# Reading a Binder Interface on a Putative Quinol Monooxygenase

The target is a putative quinol monooxygenase from *Undibacterium arcticum*, and the binder is a minibinder of 80 residues. Nothing here is measured in a laboratory: the structures are computed, and each effect is called from a prediction model's confidence in the interface.

Target sequence: MNKFVLLVEFQVKPDDLTQFMDLVNANAHASVADEPGCLQFDVMQTLDDPCKVVLYEVYASENAFKEHMAMPHTQSFLAAGKPLVSGQKGLPMSRKAAPPIKHG

Starting binder sequence: MKKNYDAQVFRFEDSVLIFIVYDSGKVYNLLSEKEDGKYKKAKITTKEKEIPEKDKEDIKEVLKEALGGEEPELEFKIIN

Structure prediction before any mutation:
Amino acid sequence: MNKFVLLVEFQVKPDDLTQFMDLVNANAHASVADEPGCLQFDVMQTLDDPCKVVLYEVYASENAFKEHMAMPHTQSFLAAGKPLVSGQKGLPMSRKAAPPIKHG
Amino acid sequence: MKKNYDAQVFRFEDSVLIFIVYDSGKVYNLLSEKEDGKYKKAKITTKEKEIPEKDKEDIKEVLKEALGGEEPELEFKIIN
Repeated sequence: MNKFVLLVEFQVKPDDLTQFMDLVNANAHASVADEPGCLQFDVMQTLDDPCKVVLYEVYASENAFKEHMAMPHTQSFLAAGKPLVSGQKGLPMSRKAAPPIKHG
Repeated sequence: MKKNYDAQVFRFEDSVLIFIVYDSGKVYNLLSEKEDGKYKKAKITTKEKEIPEKDKEDIKEVLKEALGGEEPELEFKIIN
């Protein structure tokens, strides 16, 4: 079964970056901890612009993503995060191949 | 036309998922799944303990537009 993947880019207002990172990290941890269908939730900053924050989210299925969007921690993040960003772009994808992750 | 909320739509083969975020911070998650080829029902999940009638009207309008004119029956679920 192909996994549902979402790549999300946020452009964060510079004065709000610390607050946004706290919010998004809390949401990422809650998603992995509380959602059996949230398989991976990486929070990244681009090297040339730390205010550009990129999420790489992997869900077991489209239904798992639908459940994620209904979760209280997700709705809290969306509510609190909206005023901290100046732009947002999402790219939903189907994961076609996933070799095992090495831990090093 | 300027609205006091944003709506984002995710379309799947047999379902439509929408989340609405108001300028005030209110959030509604809307999910409608096809039953016999039609969007008969929509489940609205929210942390709001009370849902103003104005918000219900906004939700109906967003759903009607996203579902090609279909007007599903709304089922609200309040979460913490």

The starting design is modelled with its strands lying against a target surface built mostly from helices. Binder F10, F12, L17, F19, V21 and V27 supply a greasy face that meets target F4, L6, F65, M69, L78 and A79. Charge and polarity frame it. Binder D6 and D23 form salt bridges with target K82, binder S15 hydrogen-bonds to target K66, and binder T45 and K47 meet target Q75 and S76. Near the binder's C-terminus, I79 rests on target P72.

Each question below compares a variant with the current lead, the best design found up to that point. A variant predicted to be better becomes the new lead; otherwise the lead stays as it is.

## The central strand

Q: Is the F19W + V21L + I79S variant predicted to be worse at binding than the current lead?

A: Yes, much worse, so the starting design remains the lead. In that design, F19 and V21 sit on strand 2, where F19 meets target M69 and L78, and V21 meets L78 and K82. I79, in a loop, touches P72. The model finds no placement it trusts for the variant, so the new contacts can't be read. One possible reason is that tryptophan is too large for the space beside M69 and L78, but three mutations change together and none can be singled out.

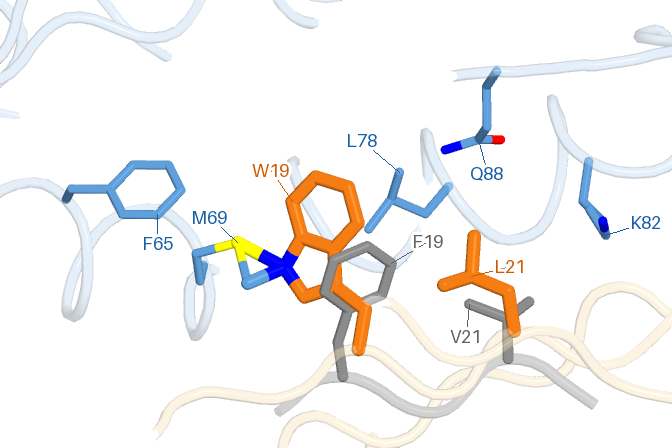
Close-up of F19W and V21L, with the old side chains gray, the new ones orange, and target residues F65, M69, L78, K82 and Q88 blue. Here and below, any dashes link polar atoms that lie close in one sampled model; only those that persist from model to model count as bonds in the text.

Q: I wonder whether the S15G mutation makes this a weaker binder of the target, as far as the model can tell?

A: Yes, a far weaker binder by prediction, and the lead is unchanged. S15 is on strand 2 and hydrogen-bonds to target K66. Glycine has no side chain to offer K66, which probably contributes to the loss. This is the only mutation in the variant, so the drop belongs to it, although without a reliable pose the lost bond can't be confirmed as the cause.

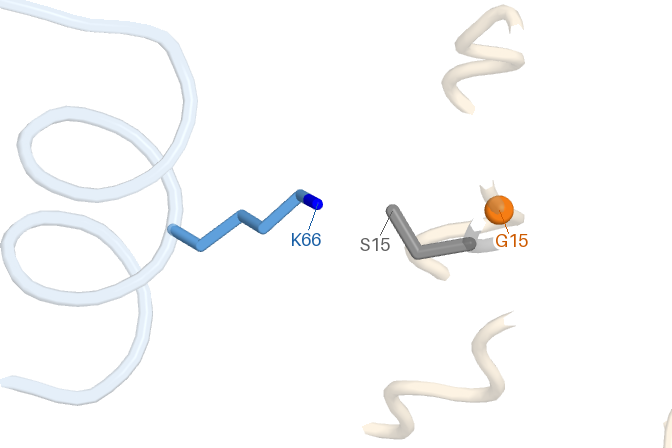
Close-up of S15G with target residue K66.

Q: Up, down, or flat: predicted binding after F10M + L17W?

A: Down, and by a lot; the lead stays. F10, on strand 1, packs against target L6 and F65. L17, on strand 2, packs against F65, K66 and M69. Both therefore share F65, and both change at once. The variant's position on the target is uncertain, so its contacts are unknown. Tryptophan's extra bulk at position 17 may be hard to accommodate, but the F10M mutation could matter as much.

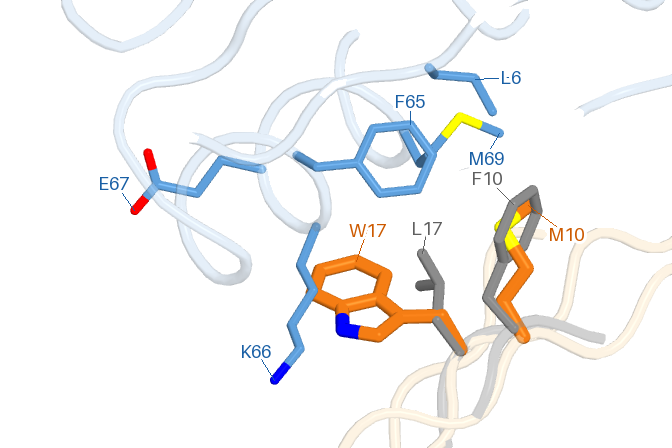
Close-up of F10M and L17W, the variant laid onto the earlier design's pose, with target residues L6, F65, K66, E67 and M69.

## The loop after strand 2

Q: Evaluate S24D: is it predicted to be a better binder, a worse binder, or equivalent?

A: Better binder, by prediction, and S24D is carried forward in the new lead. Residue 24 lies in the loop after strand 2, next to D23. Neither the old serine nor the new aspartate holds a steady contact with the target, so the contacts don't explain the gain. The mutation adds a negative charge, but how that helps is left open.

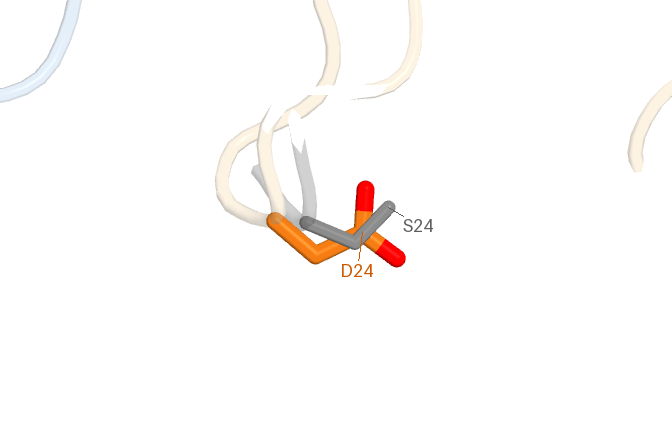
Close-up of S24D, where no target residue is close enough to be drawn.

## Strand 1 and its neighbors

Q: Is the F10Y + L17M + K47E variant worse at binding than the current lead, according to the model?

A: Yes, far worse, and the lead holds. In the lead, F10 packs against target L6, F65 and P92, while L17 covers F65, K66 and M69. K47, in the loop after strand 4, packs on Q75 and hydrogen-bonds to S76. No dependable pose emerges for the variant. Tyrosine brings a polar hydroxyl to a largely greasy spot, which may be costly, but the three mutations can't be separated.

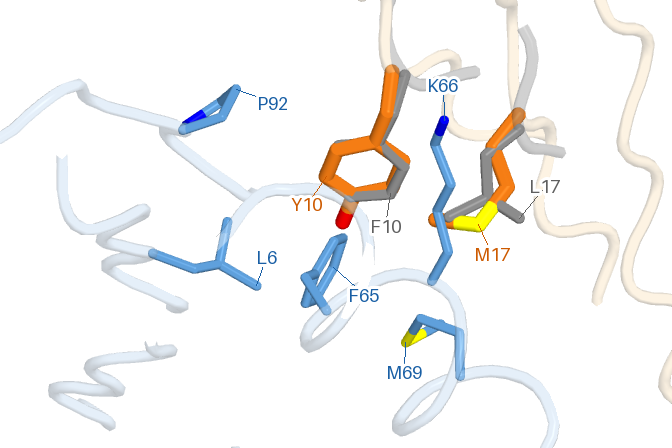
Close-up of F10Y and L17M with target residues L6, F65, K66, M69 and P92.

Q: Could you tell me whether F10L + D23Y + N80K is expected to weaken this binder?

A: Yes, it is expected to be a much weaker binder, and the lead is kept. F10 again loses its aromatic ring, here to leucine. D23, in the loop after strand 2, forms a salt bridge with target K82, and N80, at the C-terminus, only grazes P72. The model can't place the variant with confidence. Tyrosine carries no negative charge to pair with K82, a likely contributor among three simultaneous mutations.

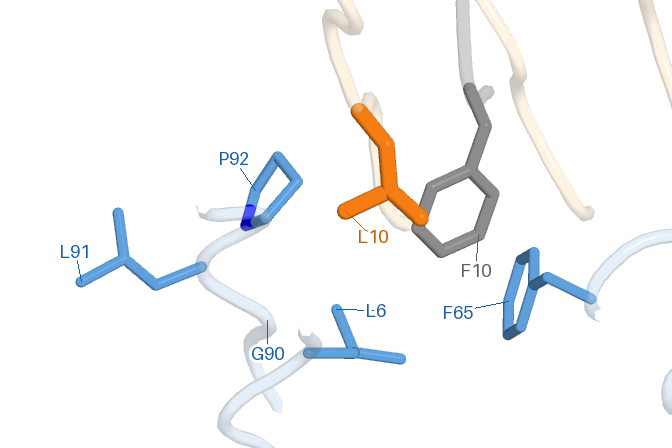
Close-up of F10L with target residues L6, F65, G90, L91 and P92.

Q: Up, down, or flat: modelled binding after F10W + F12L + V27H?

A: Down, steeply, so nothing is carried forward. F10 and F12 sit on strand 1, with F12 packing on target F4, E62, F65 and K66. V27, on strand 3, packs on Q75, L78 and A79. The variant has no trustworthy pose. Histidine is more polar than valine and probably suits L78 and A79 less well, but the two strand 1 mutations are equally open to blame.

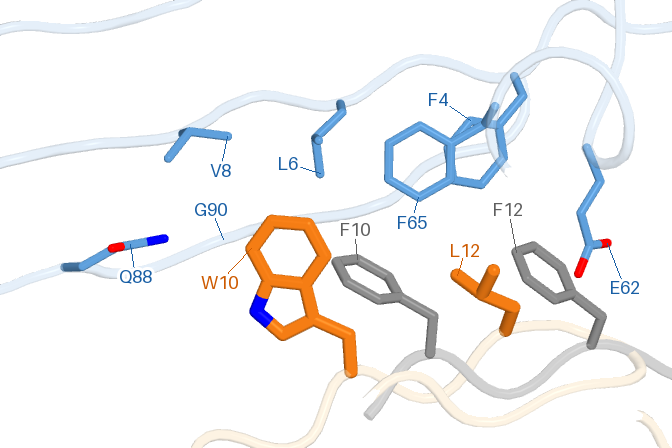
Close-up of F10W and F12L with target residues F4, L6, V8, E62, F65, Q88 and G90.

Q: Evaluate V21I + D23S + L31R: better binder, worse binder, or equivalent in the prediction?

A: Worse binder, by a wide margin, and the lead remains. V21 packs on target L78 and K82, D23 pairs with K82, and L31, on strand 3, packs on K66. How the variant would sit is unresolved. Arginine at position 31 places a positive charge where the leucine met positively charged K66, so repulsion is a reasonable suspicion. The variant doesn't isolate that effect.

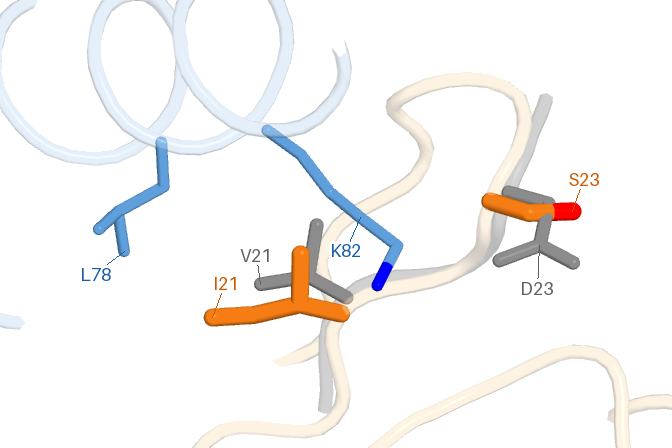
Close-up of V21I and D23S, the variant laid onto the earlier design's pose, with target residues L78 and K82.

## Strand 4 and the loop beyond it

Q: Is the K47L variant predicted to bind worse than the current lead?

A: No, they're comparable, and the lead keeps K47. The lysine packs on target Q75 and hydrogen-bonds to S76. The leucine gives up that hydrogen bond but packs on P72, Q75 and S76. Elsewhere, T45 gains a hydrogen bond to Q75 while losing its packing on A70. The likely reading is an even trade of polar contact for greasy contact.

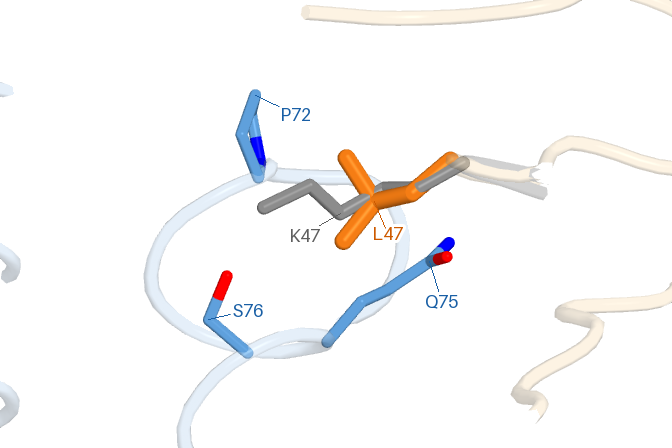
Close-up of K47L with target residues P72, Q75 and S76.

Q: I'd like to know whether T45Y is predicted to make this a weaker binder.

A: Yes, a much weaker one, and the lead stands. T45, on strand 4, packs on target A70, and its backbone hydrogen-bonds to Q75. With tyrosine there, the model loses confidence in where the binder sits. Tyrosine is far larger than threonine, so crowding near A70 is a plausible cause. As the only mutation, T45Y does account for the drop.

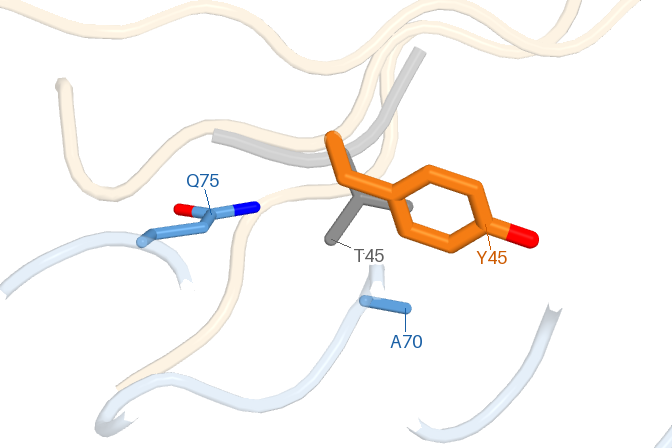
Close-up of T45Y with target residues A70 and Q75.

Q: Up, down, or flat: predicted binding after Q8E + F19L + K47L?

A: Up, and all three mutations enter the new lead. E8, on strand 1, now hydrogen-bonds to the backbone of target G90, where Q8 made only slight contact. L19 still packs on M69 and L78, as F19 did. L47 packs on P72, Q75 and S76, and its backbone hydrogen-bonds to Q75. Some contacts go, including the D23 salt bridge with K82. Since K47L alone is flat, the gain probably depends on Q8E, F19L or the combination.

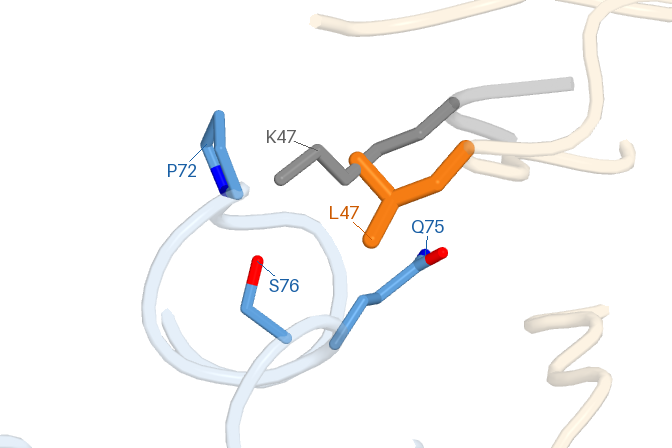
Close-up of K47L with target residues P72, Q75 and S76.

Q: Evaluate T45Y + I79L: a better binder, a worse one, or an equivalent one, as computed?

A: A far worse binder, so T45 and I79 stay. This time the pose can be read, and it looks well connected. Y45 packs on target A70 and keeps its backbone hydrogen bond to Q75, though T45's other hydrogen bond to Q75 is gone. L79 touches A70, P72 and Q75. The contacts don't account for so large a drop. T45Y is also harmful alone, which makes it the likelier culprit, perhaps through its size.

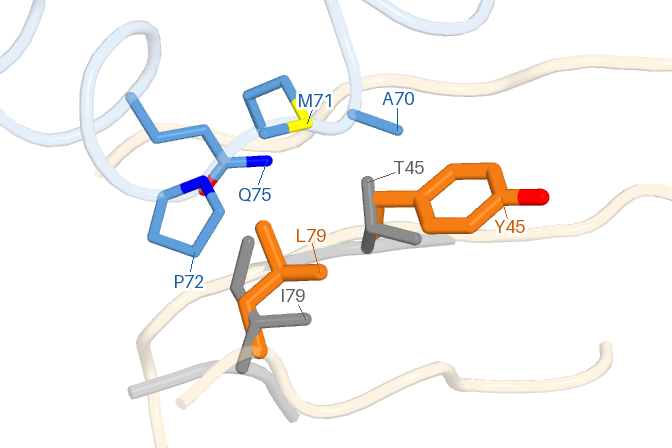
Close-up of T45Y and I79L with target residues A70, M71, P72 and Q75.

## The middle of the sheet

Q: Is the N29A variant worse at binding than the current lead, by the model's estimate?

A: No, the two are comparable, and the lead keeps N29. The asparagine, on strand 3, packs on target M69. Alanine makes only glancing contact with M69 and Q75, while L17 regains packing on F65. Alanine is smaller and can cover less of M69, but the contact recovered by L17 may offset that.

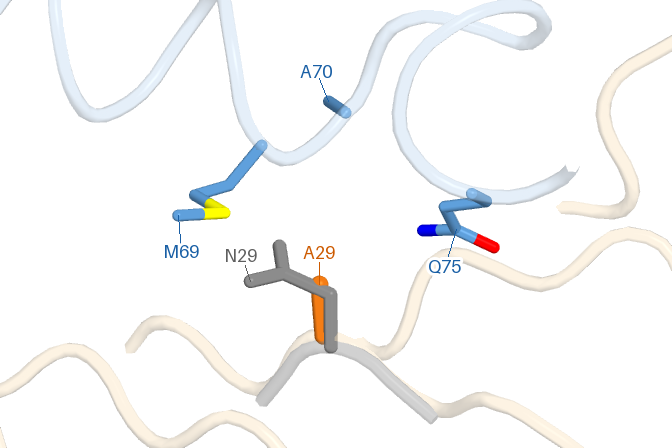
Close-up of N29A with target residues M69, A70 and Q75.

Q: Might F10Y + F12Y + G25E make this a weaker binder in the prediction?

A: Yes, a drastically weaker one, and the lead is unchanged. F10 packs on target F65 and P92, F12 on F4, E62, F65 and K66, and G25, on strand 3, lies just within reach of A79. The variant's pose is too uncertain to interpret. The two tyrosines add polar hydroxyls to a mostly greasy area, a possible cause, though G25E clouds the comparison.

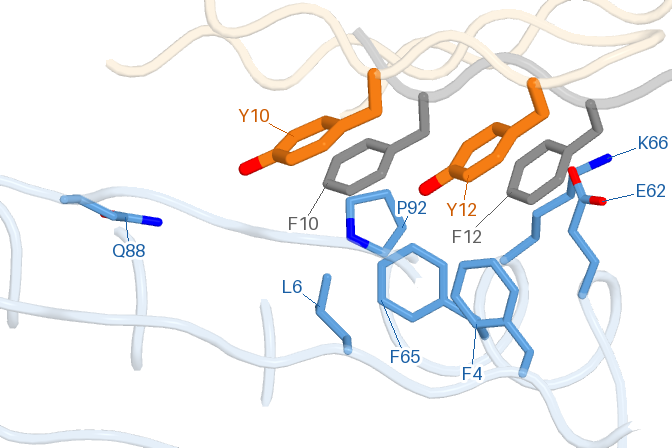
Close-up of F10Y and F12Y with target residues F4, L6, E62, F65, K66, Q88 and P92.

Q: Up, down, or flat: expected binding after L17A + N29A?

A: Up, and both mutations are carried into the new lead. L17 packs on target K66 and M69, and A17 keeps only M69. A29 also packs on M69, and the D23 salt bridge with K82 returns. On the other side, F12 loses F65 and I79 loses Q75. N29A alone is flat, so the gain seems to need L17A, perhaps because a smaller side chain relieves crowding near M69. L17A alone is untested.

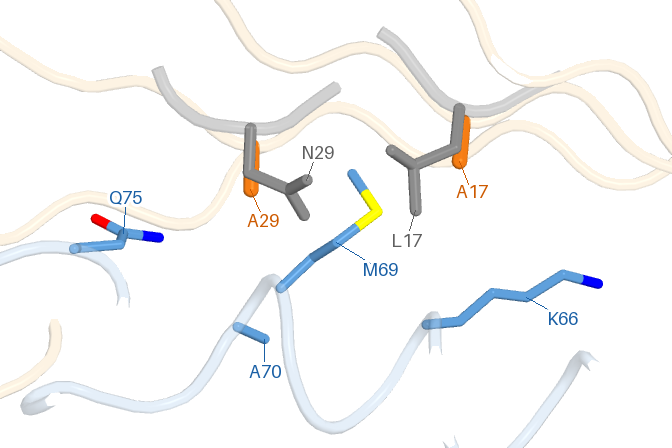
Close-up of L17A and N29A with target residues K66, M69, A70 and Q75.

Q: Evaluate F12Y + L31F: is the variant a better binder, a worse binder, or equivalent, in the model's view?

A: A far worse binder, and the lead keeps F12 and L31. Yet the listed contacts survive: Y12 still packs on target F4, E62 and K66, F31 still packs on K66, and E8 regains its hydrogen bond to the backbone of G90. The contact pattern therefore doesn't explain the fall. The added hydroxyl at position 12 may be unfavorable, but L31F changes alongside it.

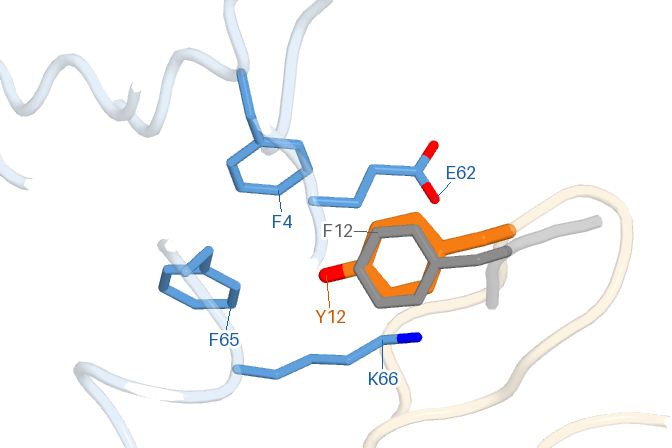
Close-up of F12Y with target residues F4, E62, F65 and K66.

Q: Is the L19I + V21S variant predicted to be worse at binding than the current lead?

A: Yes, worse, though not as drastically as many other variants, and the lead stays. I19 packs on target M69 and L78 just as L19 does. S21 keeps K82 but loses L78. Serine is smaller and more polar than valine, so that lost greasy contact is a plausible reason, although L19I may also contribute.

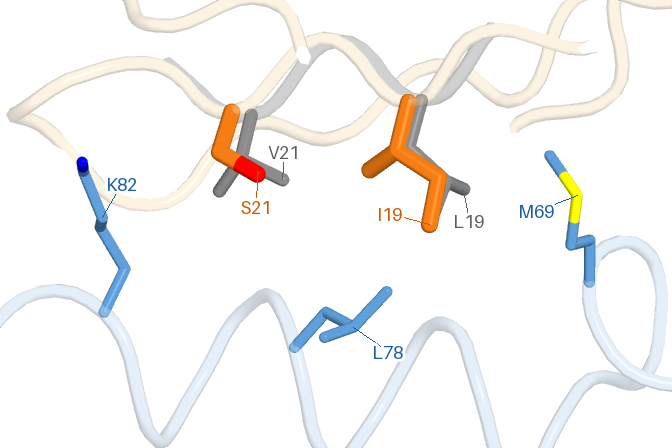
Close-up of L19I and V21S with target residues M69, L78 and K82.

## The best design and what the target wants

The best design overall is the L17A + N29A variant, which also carries S24D, Q8E, F19L and K47L. It is predicted to be far better than the starting design.

Final binder sequence: MKKNYDAEVFRFEDSVAILIVYDDGKVYALLSEKEDGKYKKAKITTLEKEIPEKDKEDIKEVLKEALGGEEPELEFKIIN

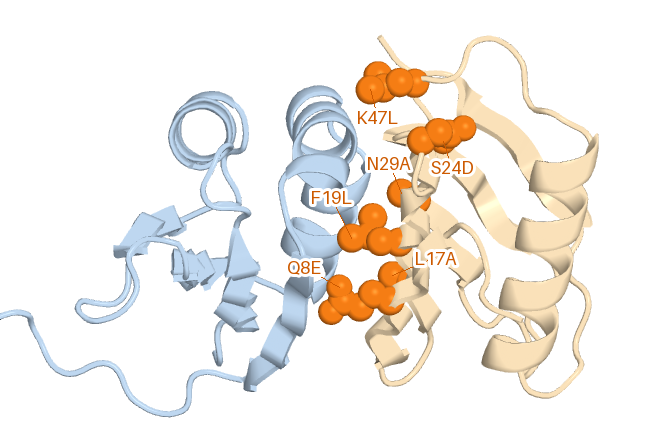
The whole final complex, with the target pale blue, the binder pale orange, and the side chains that differ from the start shown as orange spheres.

The predictions favor a greasy binder center. On strand 1, they favor phenylalanine at positions 10 and 12, against target F65, P92, F4, E62 and K66. Every replacement tried there accompanies a large drop, but always with other mutations, so the need for phenylalanine is likely rather than proven. Valine at 21 and 27 and leucine at 31 rest on similarly shared evidence.

Around target M69, modest size appears to pay. Leucine at 19 and alanine at 17 and 29 all belong to the best design, while tryptophan at 17 or 19 appears only in variants that fall sharply. Position 29 tolerates either asparagine or alanine.

The polar rim needs more specific chemistry. S15, beside K66, has the clearest support, since changing it to glycine is damaging by itself. An acidic residue at 23 suits positively charged K82, though one improved lead lacks that salt bridge in its model. Near Q75, threonine at 45 is favored and tyrosine is best avoided, while position 47 accepts lysine or leucine. I79 against P72 is worth keeping, with less certainty. Aspartate at 24 helps for reasons the contacts don't show, and E8's bond to G90 comes and goes between models.

What the predictions advise against, then, is bulk near M69 and A70, added polarity in the greasy center, and positive charge facing K66. They also caution that a full set of contacts doesn't guarantee a favorable prediction.